Substitutions in a nanobody designed against V-type ATP synthase subunit F

The target was subunit F of a V-type ATP synthase from Planctomycetota. Its binding site combined a largely nonpolar helix, a neighbouring strand with backbone available for hydrogen bonding, and a rim of polar and acidic residues. The binder was a nanobody of 123 residues. Nothing here was measured; all structures and outcomes were predicted.

Target sequence: MEGKAAVLGSADFVMPFAALGLDTFPTESDAEQVQENATSILKQKYALVVVAENIARSAQVVFETTQKKATPCVVVVPFTTEPEGIATESLGTMLRMATGINILKN

Starting nanobody: QVQLQESGGGLVQPGGSLRLSCAASGFTFDYDYEYWVRQAPEKGLEWVSTIESKGGRKYYKDSVKGRFTVSRDNAKNTLYLQMNSLKPEDAAQYYCAKAKRKDGKYKLTDDSRGQGTQVTVSS

The predicted pose of the binder on its target:
């Protein structure tokens, strides 16, 4: 499984994640652009998608089509002025939990 | 291929200033973003600052806003980080990196990171 997590949000929101090597999808806030990027994310088959809160309603239109599927798991993160640390550590925690869960099925 | 060389680190007192440089050689760029990241002992990699290669928009980690300034000298193909009002928590190995857009996404380019330059802030 390639590109385990994707981050969708404004450039300001995604920069810290992009710098850490995560796949990010910077978008303007208009619904058409958000939905276009959300569709691209679905095509690239991510296990986890992190969505900035301010665009979550627009993105939900696209991601609702996958509610019954195992992937992607979509997580909404508050769009605040403080994405540092909080969002990055949340992603790190989610990745560790998913990896540990998958590995320990013996 | 691009080769990156960070320099300008050193020992400084709290409140002091340093200017880091990141010289790039090799290819002319097709990158969209240039980054500063840092790593303190026994800590993970931490994003510090980004500048867009086109248009020059600048982004900062909140804890460094107002103290750090990222900039670029296009003629020298060099990225800079001016660090003022340094604090003990800024001590780390600092690296520059580049990222490019591919299929609508941005991610750090692993092959472009240099060896880093050490910043030490001590009383």
């Amino acid at each position: 499984m390639e590109g385990k997590a994707a981050v969708l949000g404004s450039a300001d929101f995604v920069m810290p994640f992009a710098a850490l090597g995560l796949d990010t999808f910077p978008t303007e806030s208009d619904a058409e652009q958000v939905q276009e990027n959300a569709t691209s994310i679905l095509k690239q088959k991510y296990a986890l998608v992190v969505v900035a809160e301010n665009i979550a309603r627009s993105a939900q239109v696209v991601f609702e089509t996958t509610q019954k599927k195992a992937t992607p798991c979509v997580v909404v993160v508050p769009f605040t002025t403080e994405p540092e640390g909080i969002a990055t550590e949340s992603l790190g925690t989610m990745l560790r939990m998913a990896t540990g869960i998958n590995i320990l099925k013996n | 291929q691009v080769q990156l060389q960070e320099s300008g680190g050193g020992l400084v007192q709290p409140g002091g200033s340093l200017r880091l440089s990141c010289a790039a050689s090799g290819f002319t760029f097709d990158y969209d973003y240039e980054y500063w990241v840092r790593q303190a002992p026994e800590k993970g990699l931490e994003w510090v600052s980004t500048i867009e290669s086109k248009g020059g928009r600048k982004y900062y980690k909140d804890s460094v806003k107002g103290r750090f300034t990222v900039s670029r000298d296009n003629a020298k193909n060099t990225l800079y980080l001016q660090m003022n009002s340094l604090k003990p928590e800024d001590a780390a190995q600092y690296y520059c990196a580049k990222a490019k857009r591919k299929d609508g996404k941005y991610k750090l380019t692993d092959d472009s990171r240099g060896q880093g330059t050490q910043v030490t802030v001590s009383s």

Residues are numbered sequentially along each chain, without an antibody scheme. In the starting model, nanobody residues Y33 and Y35 in CDR1, L45 and W47 in the framework, and T50 and Y59 in CDR2 covered the target helix from A11 to L20. CDR3 ran alongside target residues D23 to P26. All substitutions were in the nanobody, and each trial was built on and compared with the best design so far, called the reference.

Trial 1 made Y106->E in CDR3. The tyrosine had rested against target P26 while its backbone hydrogen-bonded to target T24. As a result of the substitution, predicted affinity increased, and the variant became the reference. Glutamate kept both the backbone pairing with T24 and the contact with P26, so neither appeared to need an aromatic ring. No new contact explained the gain.

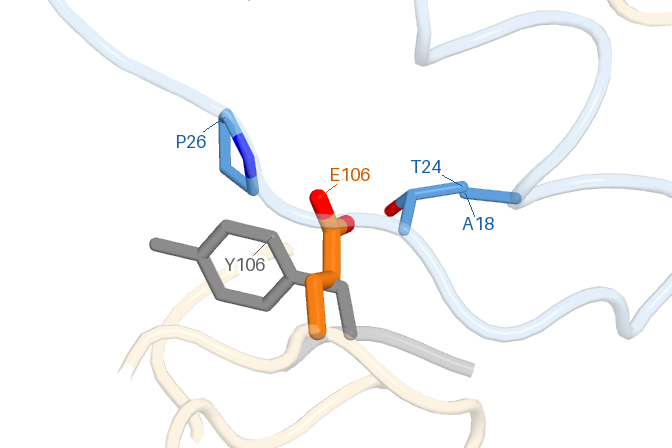
Y106->E, with the old side chain in gray, the new one in orange, and target A18, T24 and P26 in blue. Dashes in these pictures mark polar contacts in a single prediction; the text follows the consensus of the predictions, so the two can differ.

Trial 2 made L108->Y in CDR3, where leucine had packed against A19 of the target helix. The prediction was that this greatly weakened binding. The variant could not be placed reliably on the target, leaving its contacts unknown. A plausible reading is that leucine fitted closely against the helix, in a space unsuited to a longer, rigid ring.

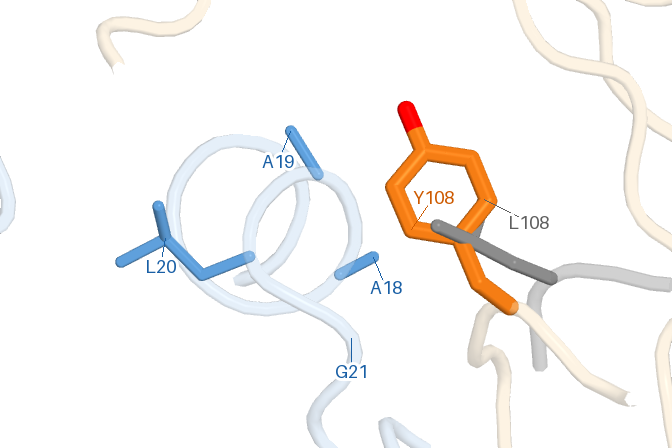
L108->Y beside target A18, A19, L20 and G21.

Trial 3 made K105->Y in CDR3. The lysine had lain against target D23 and F25, forming a salt bridge with D23 and a hydrogen bond with target Q44. Computed affinity for the target worsened sharply, and no dependable binding arrangement emerged. The substitution both removed a charge and added bulk. Poor accommodation of the ring was one possible cause, but this trial could not separate the two effects.

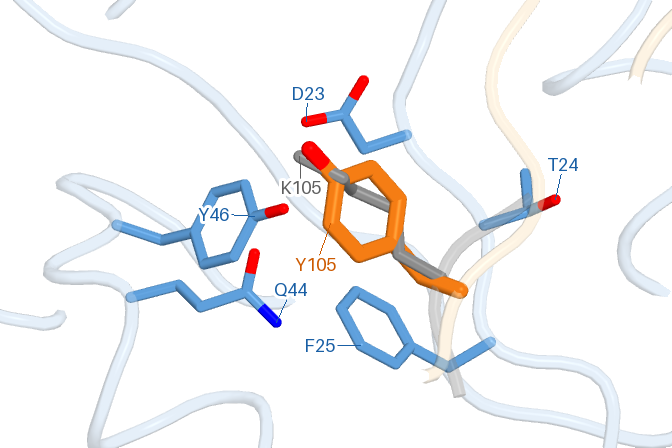
K105->Y with target D23, F25, Q44 and Y46.

Trial 4 made Y59->V in CDR2, where tyrosine had covered target A11, D12 and M15. The nanobody carrying valine was predicted to bind less well than the reference. Valine reached only M15. Elsewhere, nanobody R57 gained a salt bridge to target D12, but nanobody Y33 lost its contact with M15, and K107 lost its salt bridge to target D23. The short, branched side chain probably covered too little of this end of the helix.

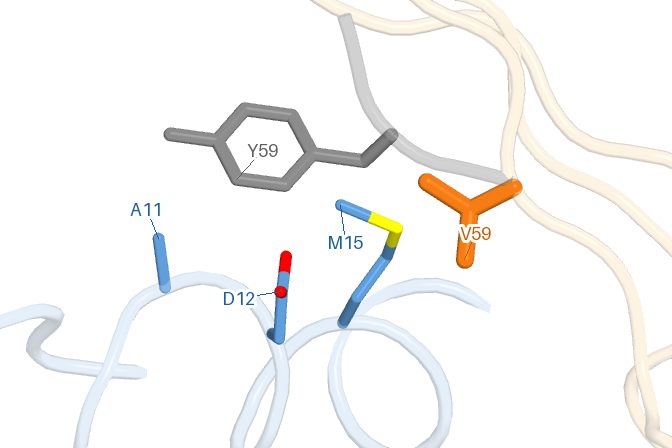
Y59->V beside target A11, D12 and M15.

Trial 5 made E106->P, at the CDR3 residue that touched target P26 and paired with the backbone of target T24. With this substitution, predicted affinity fell steeply, and the model gave no trustworthy complex. Proline lacks a backbone amide hydrogen and restricts the shape of the chain, so it probably disrupted the pairing with the target strand.

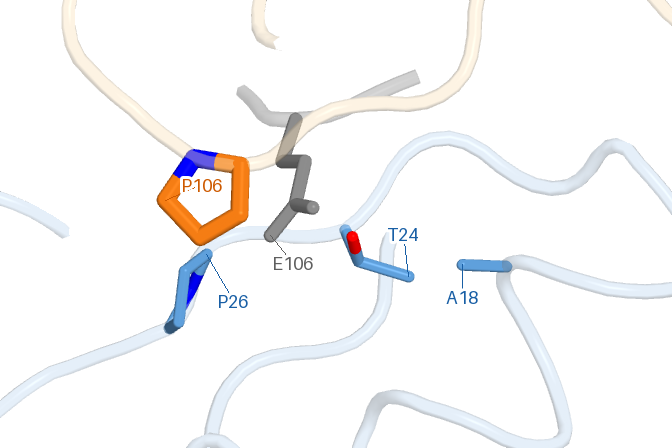
E106->P with target A18, T24 and P26.

Trial 6 made G104->L in CDR3. The glycine had only grazed target T24, F25, P26 and N37. The calculation suggested much weaker binding, with no well-defined position for the nanobody. Those faint contacts did not explain the loss. Glycine allows backbone shapes that other residues resist, and the loop may have depended on that freedom in this particular sequence.

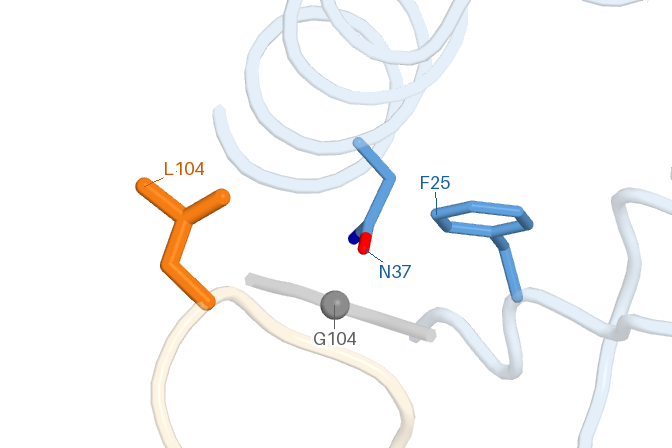
G104->L near target F25 and N37.

Trial 7 made K105->D, replacing the CDR3 lysine that contacted target D23, F25 and Q44. Modelled affinity worsened greatly, and the variant found no convincing placement. Aspartate would have put a negative charge beside the acidic D23, making repulsion a likely cause. A charge reversal is a harsher test than a charge removal, so it cannot establish what a salt bridge is worth.

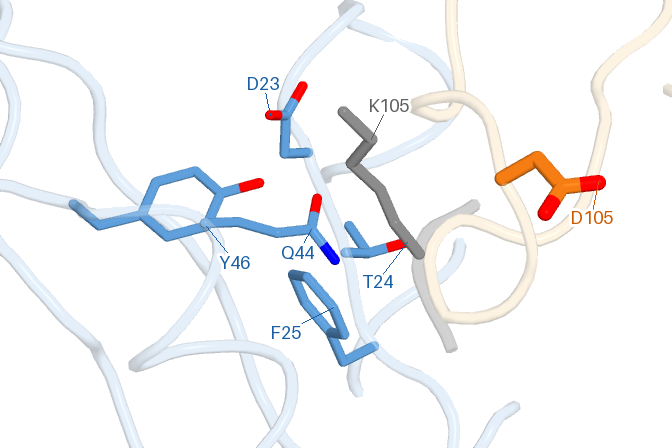
K105->D with target D23, F25, Q44 and Y46.

Trial 8 made Y33->F/Y59->H/G104->M, one substitution in each CDR. Both tyrosines had touched target M15, Y59 had also covered target A11 and D12, and the glycine had brushed the target strand. This variant fell far below the reference in predicted binding, and its contacts could not be assigned. Reduced helix coverage or an altered CDR3 shape could have contributed, but no single substitution could be blamed.

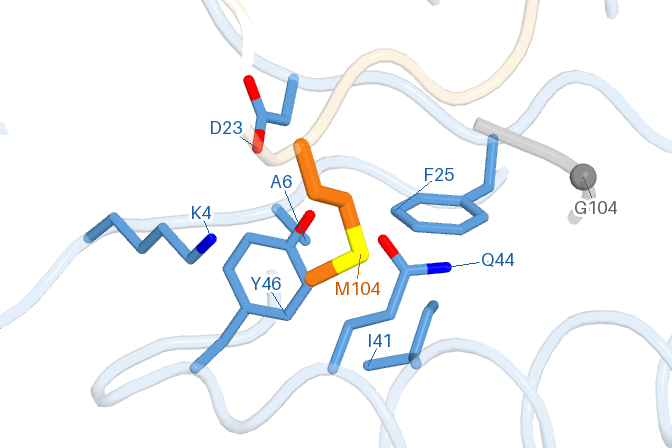
G104->M with target D23, F25, I41, Q44 and Y46.

Trial 9 made R57->L/D103->N/K107->S. R57 in CDR2 had no consistent target contact. In CDR3, D103 had made backbone hydrogen bonds to target S40 and Q44, and K107 had formed a salt bridge with target D23. As a result of these substitutions, predicted affinity decreased, and the bound arrangement was uncertain. Removing two positive charges near an acidic rim may have hurt, although neither was tested alone.

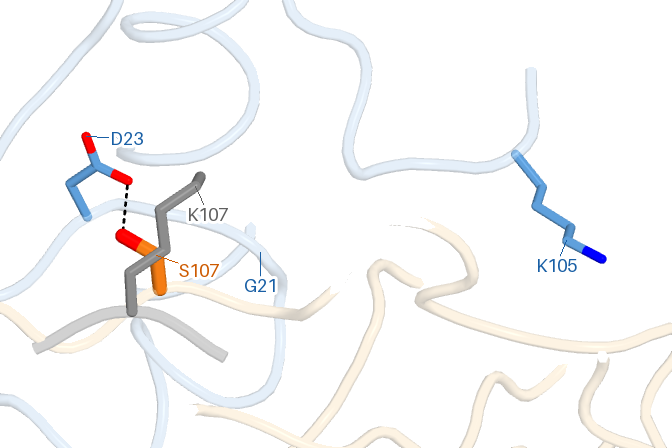
K107->S near target G21 and D23.

Trial 10 made Y59->F/G104->N/K105->F. The CDR2 tyrosine had covered the start of the target helix, the CDR3 glycine had skimmed the strand, and the lysine had engaged target D23, F25 and Q44. The expectation from the model was much weaker binding, and it produced no reliable interface. An aromatic ring at position 105 recalled trial 3, though the other substitutions could also have been responsible.

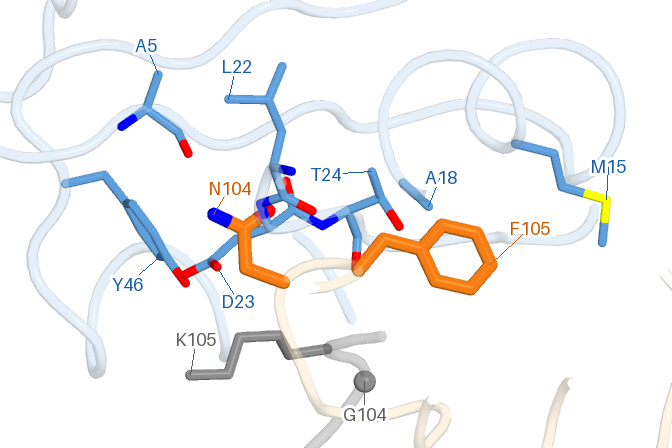
K105->F and G104->N with target L22, D23, T24 and Y46.

Trial 11 made L108->A, shortening the CDR3 side chain that rested on target A19. Computed affinity dropped markedly, and the nanobody's position was left unresolved. Alanine probably left a gap where leucine had buried nonpolar surface. Together with the tyrosine result, this suggested a narrow preference for size and shape.

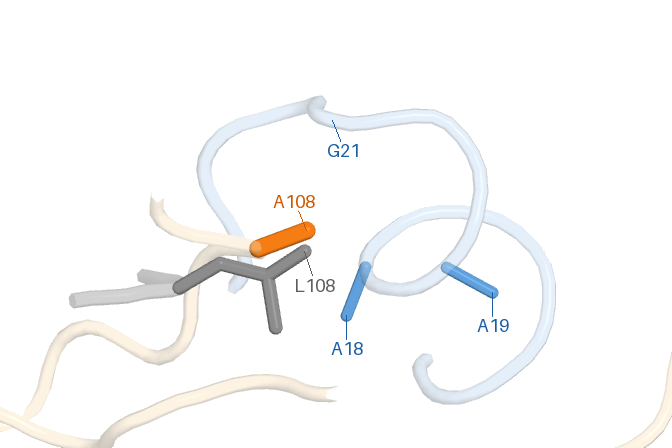
L108->A beside target A18, A19 and G21.

Trial 12 made R101->Y/G104->M/L108->M, all in CDR3. The arginine had touched target P26 and hydrogen-bonded to its backbone, the glycine had made only glancing contact, and the leucine had met target A19. The resulting nanobody was predicted to bind far less well than the reference, with no credible complex to inspect. Another loss on replacing L108 fitted the earlier pattern, but the three effects could not be separated.

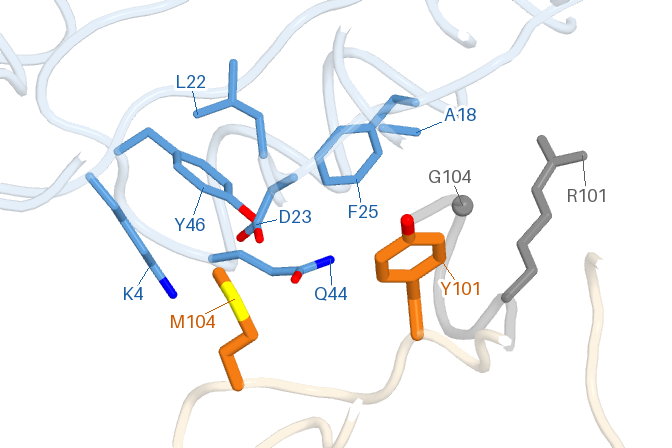
G104->M and R101->Y with target D23, F25, Q44 and Y46.

Trial 13 made D103->L/G104->Y/E106->S, also in CDR3. The aspartate had made backbone hydrogen bonds to target S40 and Q44, the glycine had lain lightly by the target strand, and the glutamate had paired with T24 and touched P26 on that strand. Predicted affinity decreased greatly as a result, and no binding geometry was well supported. Two adjacent bulky replacements might have distorted the loop, although there were no contacts to confirm this.

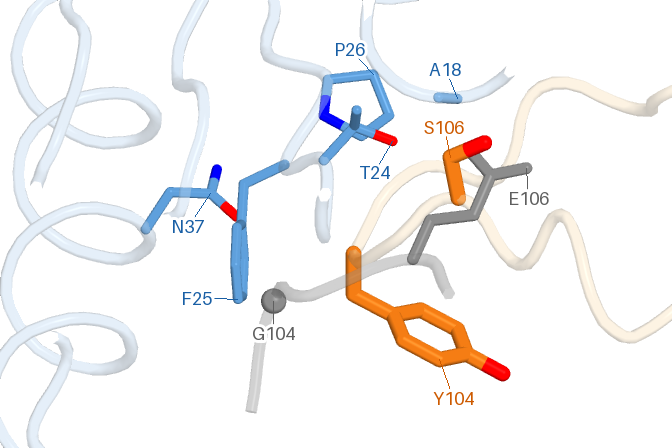
E106->S and G104->Y with target T24, F25, P26 and N37.

Trial 14 made Y33->D in CDR1, on a reference that still differed from the start only by Y106->E. The tyrosine at position 33 had leaned on target M15. The prediction was that this strengthened binding, and D33 was carried forward with E106. Aspartate made no persistent target contact, and nanobody R101 lost its hydrogen bond to the backbone of target P26. The contacts did not account for the improvement, though they suggested that this ring was dispensable.

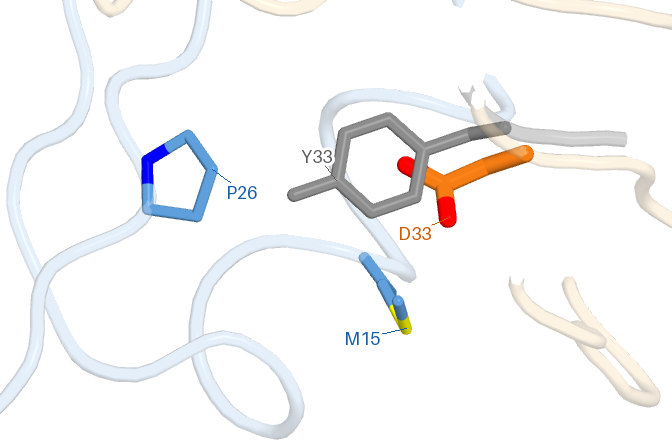
Y33->D near target M15 and P26.

Trial 15 made K105->A in CDR3. In the new reference, the lysine had packed against target D23 and F25 and formed a salt bridge with D23. Modelled affinity was roughly maintained, and the reference kept its lysine. Alanine lost the salt bridge but still touched both residues. Nanobody K107 settled against target G21, L22 and D23 while losing its hydrogen bond to the G21 backbone, and nanobody V37 lost contact with target A19. The charge at position 105 therefore seemed optional here, and the earlier losses were better explained by added bulk or repulsion.

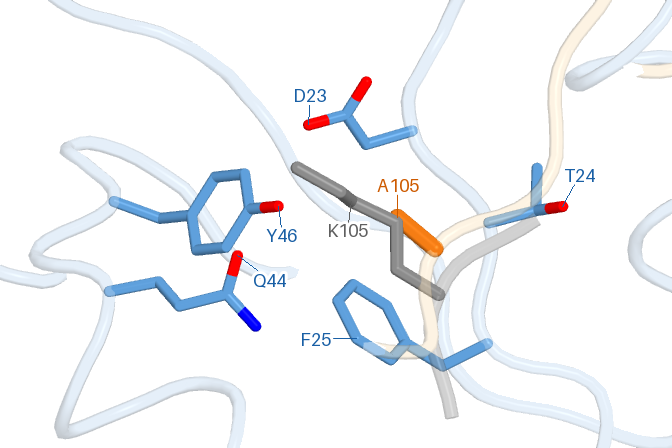
K105->A with target D23, F25, Q44 and Y46.

Trial 16 made Y35->F/G104->L/E106->L. The CDR1 tyrosine had covered target M15, A18 and A19. In CDR3, the glycine had scarcely reached the target, while the glutamate had bonded through its backbone to target T24 and touched target P26. This nanobody far outperformed the reference in predicted binding, and all three substitutions were carried forward.

F35 kept the same helix contacts without a hydroxyl group. Nanobody L104 reached target E36 and N37, while L106 kept the strand contacts and added packing against target M15 and A18. Together, the substitutions probably made a broader, more nonpolar interface, but this trial could not divide the credit. G104->L had been strongly unfavorable in trial 6, so its effect apparently depended on the surrounding sequence.

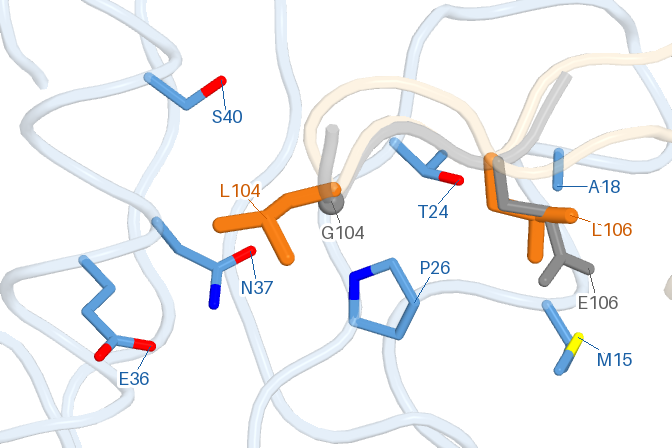
E106->L and G104->L with target M15, A18, T24, P26, E36 and N37.

Trial 17 made F35->Y, restoring the hydroxyl to the CDR1 ring that lay on target M15, A18 and A19. As a result, computed affinity fell sharply, and the complex could no longer be modelled with confidence. This isolated phenylalanine as important in the current reference. Tyrosine had been accommodated in earlier designs, so one possibility is that L106, now also touching M15 and A18, left the hydroxyl without room or a polar partner.

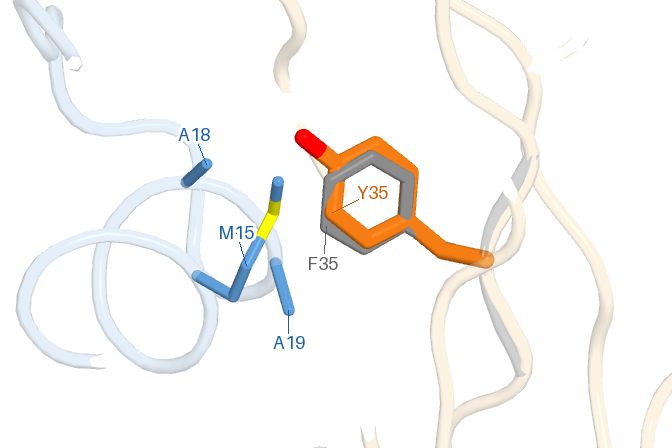
F35->Y beside target M15, A18 and A19.

Trial 18 made K105->A/L106->Y/K107->R in CDR3. K105 had contacted target D23, F25 and Q44, L106 had spanned the target's helix and strand, and K107 had bonded to target D23 and the G21 backbone. The calculation pointed to weaker binding. A105 touched only F25, while Y106 kept the leucine's contacts. R107 retained the D23 salt bridge and hydrogen-bonded to Q44, but approached the positively charged target K4. Nanobody R101 gained hydrogen bonds to target P26 and N37, and nanobody L104 reached F25. Repulsion from K4 or a poorer fit at position 106 may have outweighed these additions, though neither was isolated.

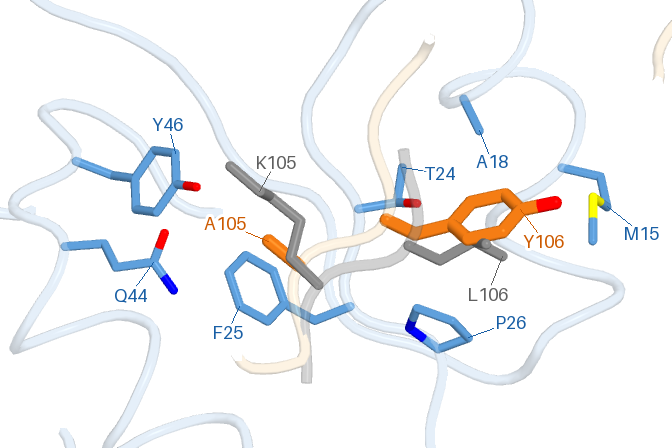
L106->Y and K105->A with target M15, A18, T24, F25, P26 and Q44.

Trial 19 made K105->Y, now with leucines on both sides of it in CDR3. The lysine had again contacted target D23, F25 and Q44. Predicted affinity worsened greatly, and no reliable placement was found. The agreement with trial 3 suggested that a large ring fitted poorly here in either version of the loop.

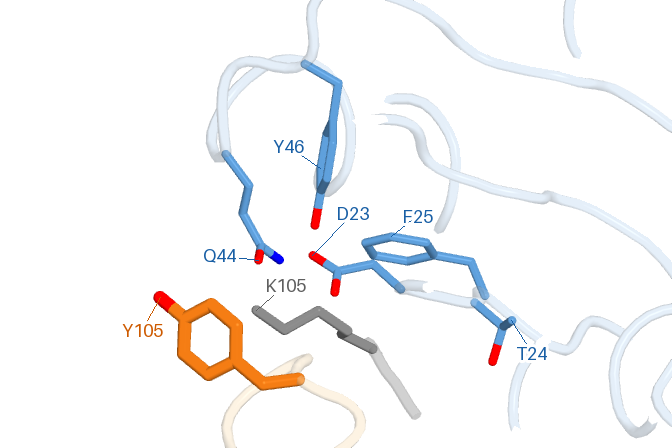
K105->Y beside target D23, T24, F25, Q44 and Y46.

The best design overall came from trial 16 and carried Y33->D/Y35->F/G104->L/Y106->L relative to the start. It was predicted to bind far better than the starting nanobody, and its interface was modelled with confidence.

Final nanobody: QVQLQESGGGLVQPGGSLRLSCAASGFTFDYDDEFWVRQAPEKGLEWVSTIESKGGRKYYKDSVKGRFTVSRDNAKNTLYLQMNSLKPEDAAQYYCAKAKRKDLKLKLTDDSRGQGTQVTVSS

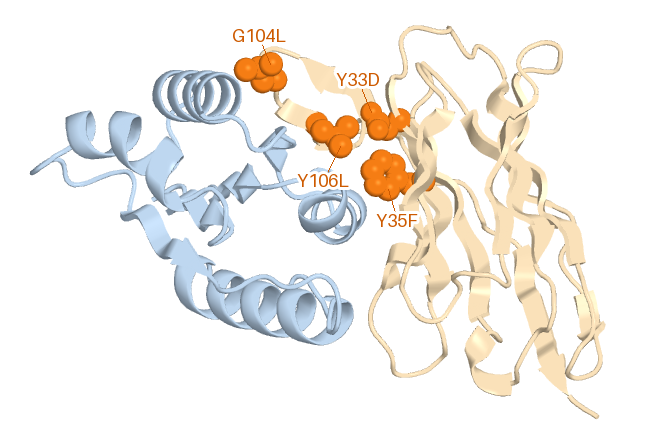
The whole final complex, with the target in pale blue, the nanobody in pale orange, and side chains that differ from the start as orange spheres.

The predictions favored a binder that covered the target helix with closely fitting, largely nonpolar side chains. Nanobody F35, Y59 and L108 supplied this coverage, along with V37, L45, W47 and T50, which were never varied. Position 35 favored phenylalanine in the final setting, position 59 favored tyrosine over the smaller valine, and position 108 favored leucine over both alanine and tyrosine. Position 33 did better with aspartate than with its original ring.

Along the target strand, the predictions favored backbone pairing between nanobody position 106 and target T24, with leucine there also reaching the helix in the best design. Leucine at nanobody position 104 was favored only in combination with other substitutions. K105 and K107 complemented target D23, although alanine alone at 105 did about as well. The choices to avoid, on these predictions, were proline at 106, tyrosine or a negative charge at 105, a much larger or smaller residue at 108, and a hydroxyl on the ring at 35 once the new CDR3 leucines were present.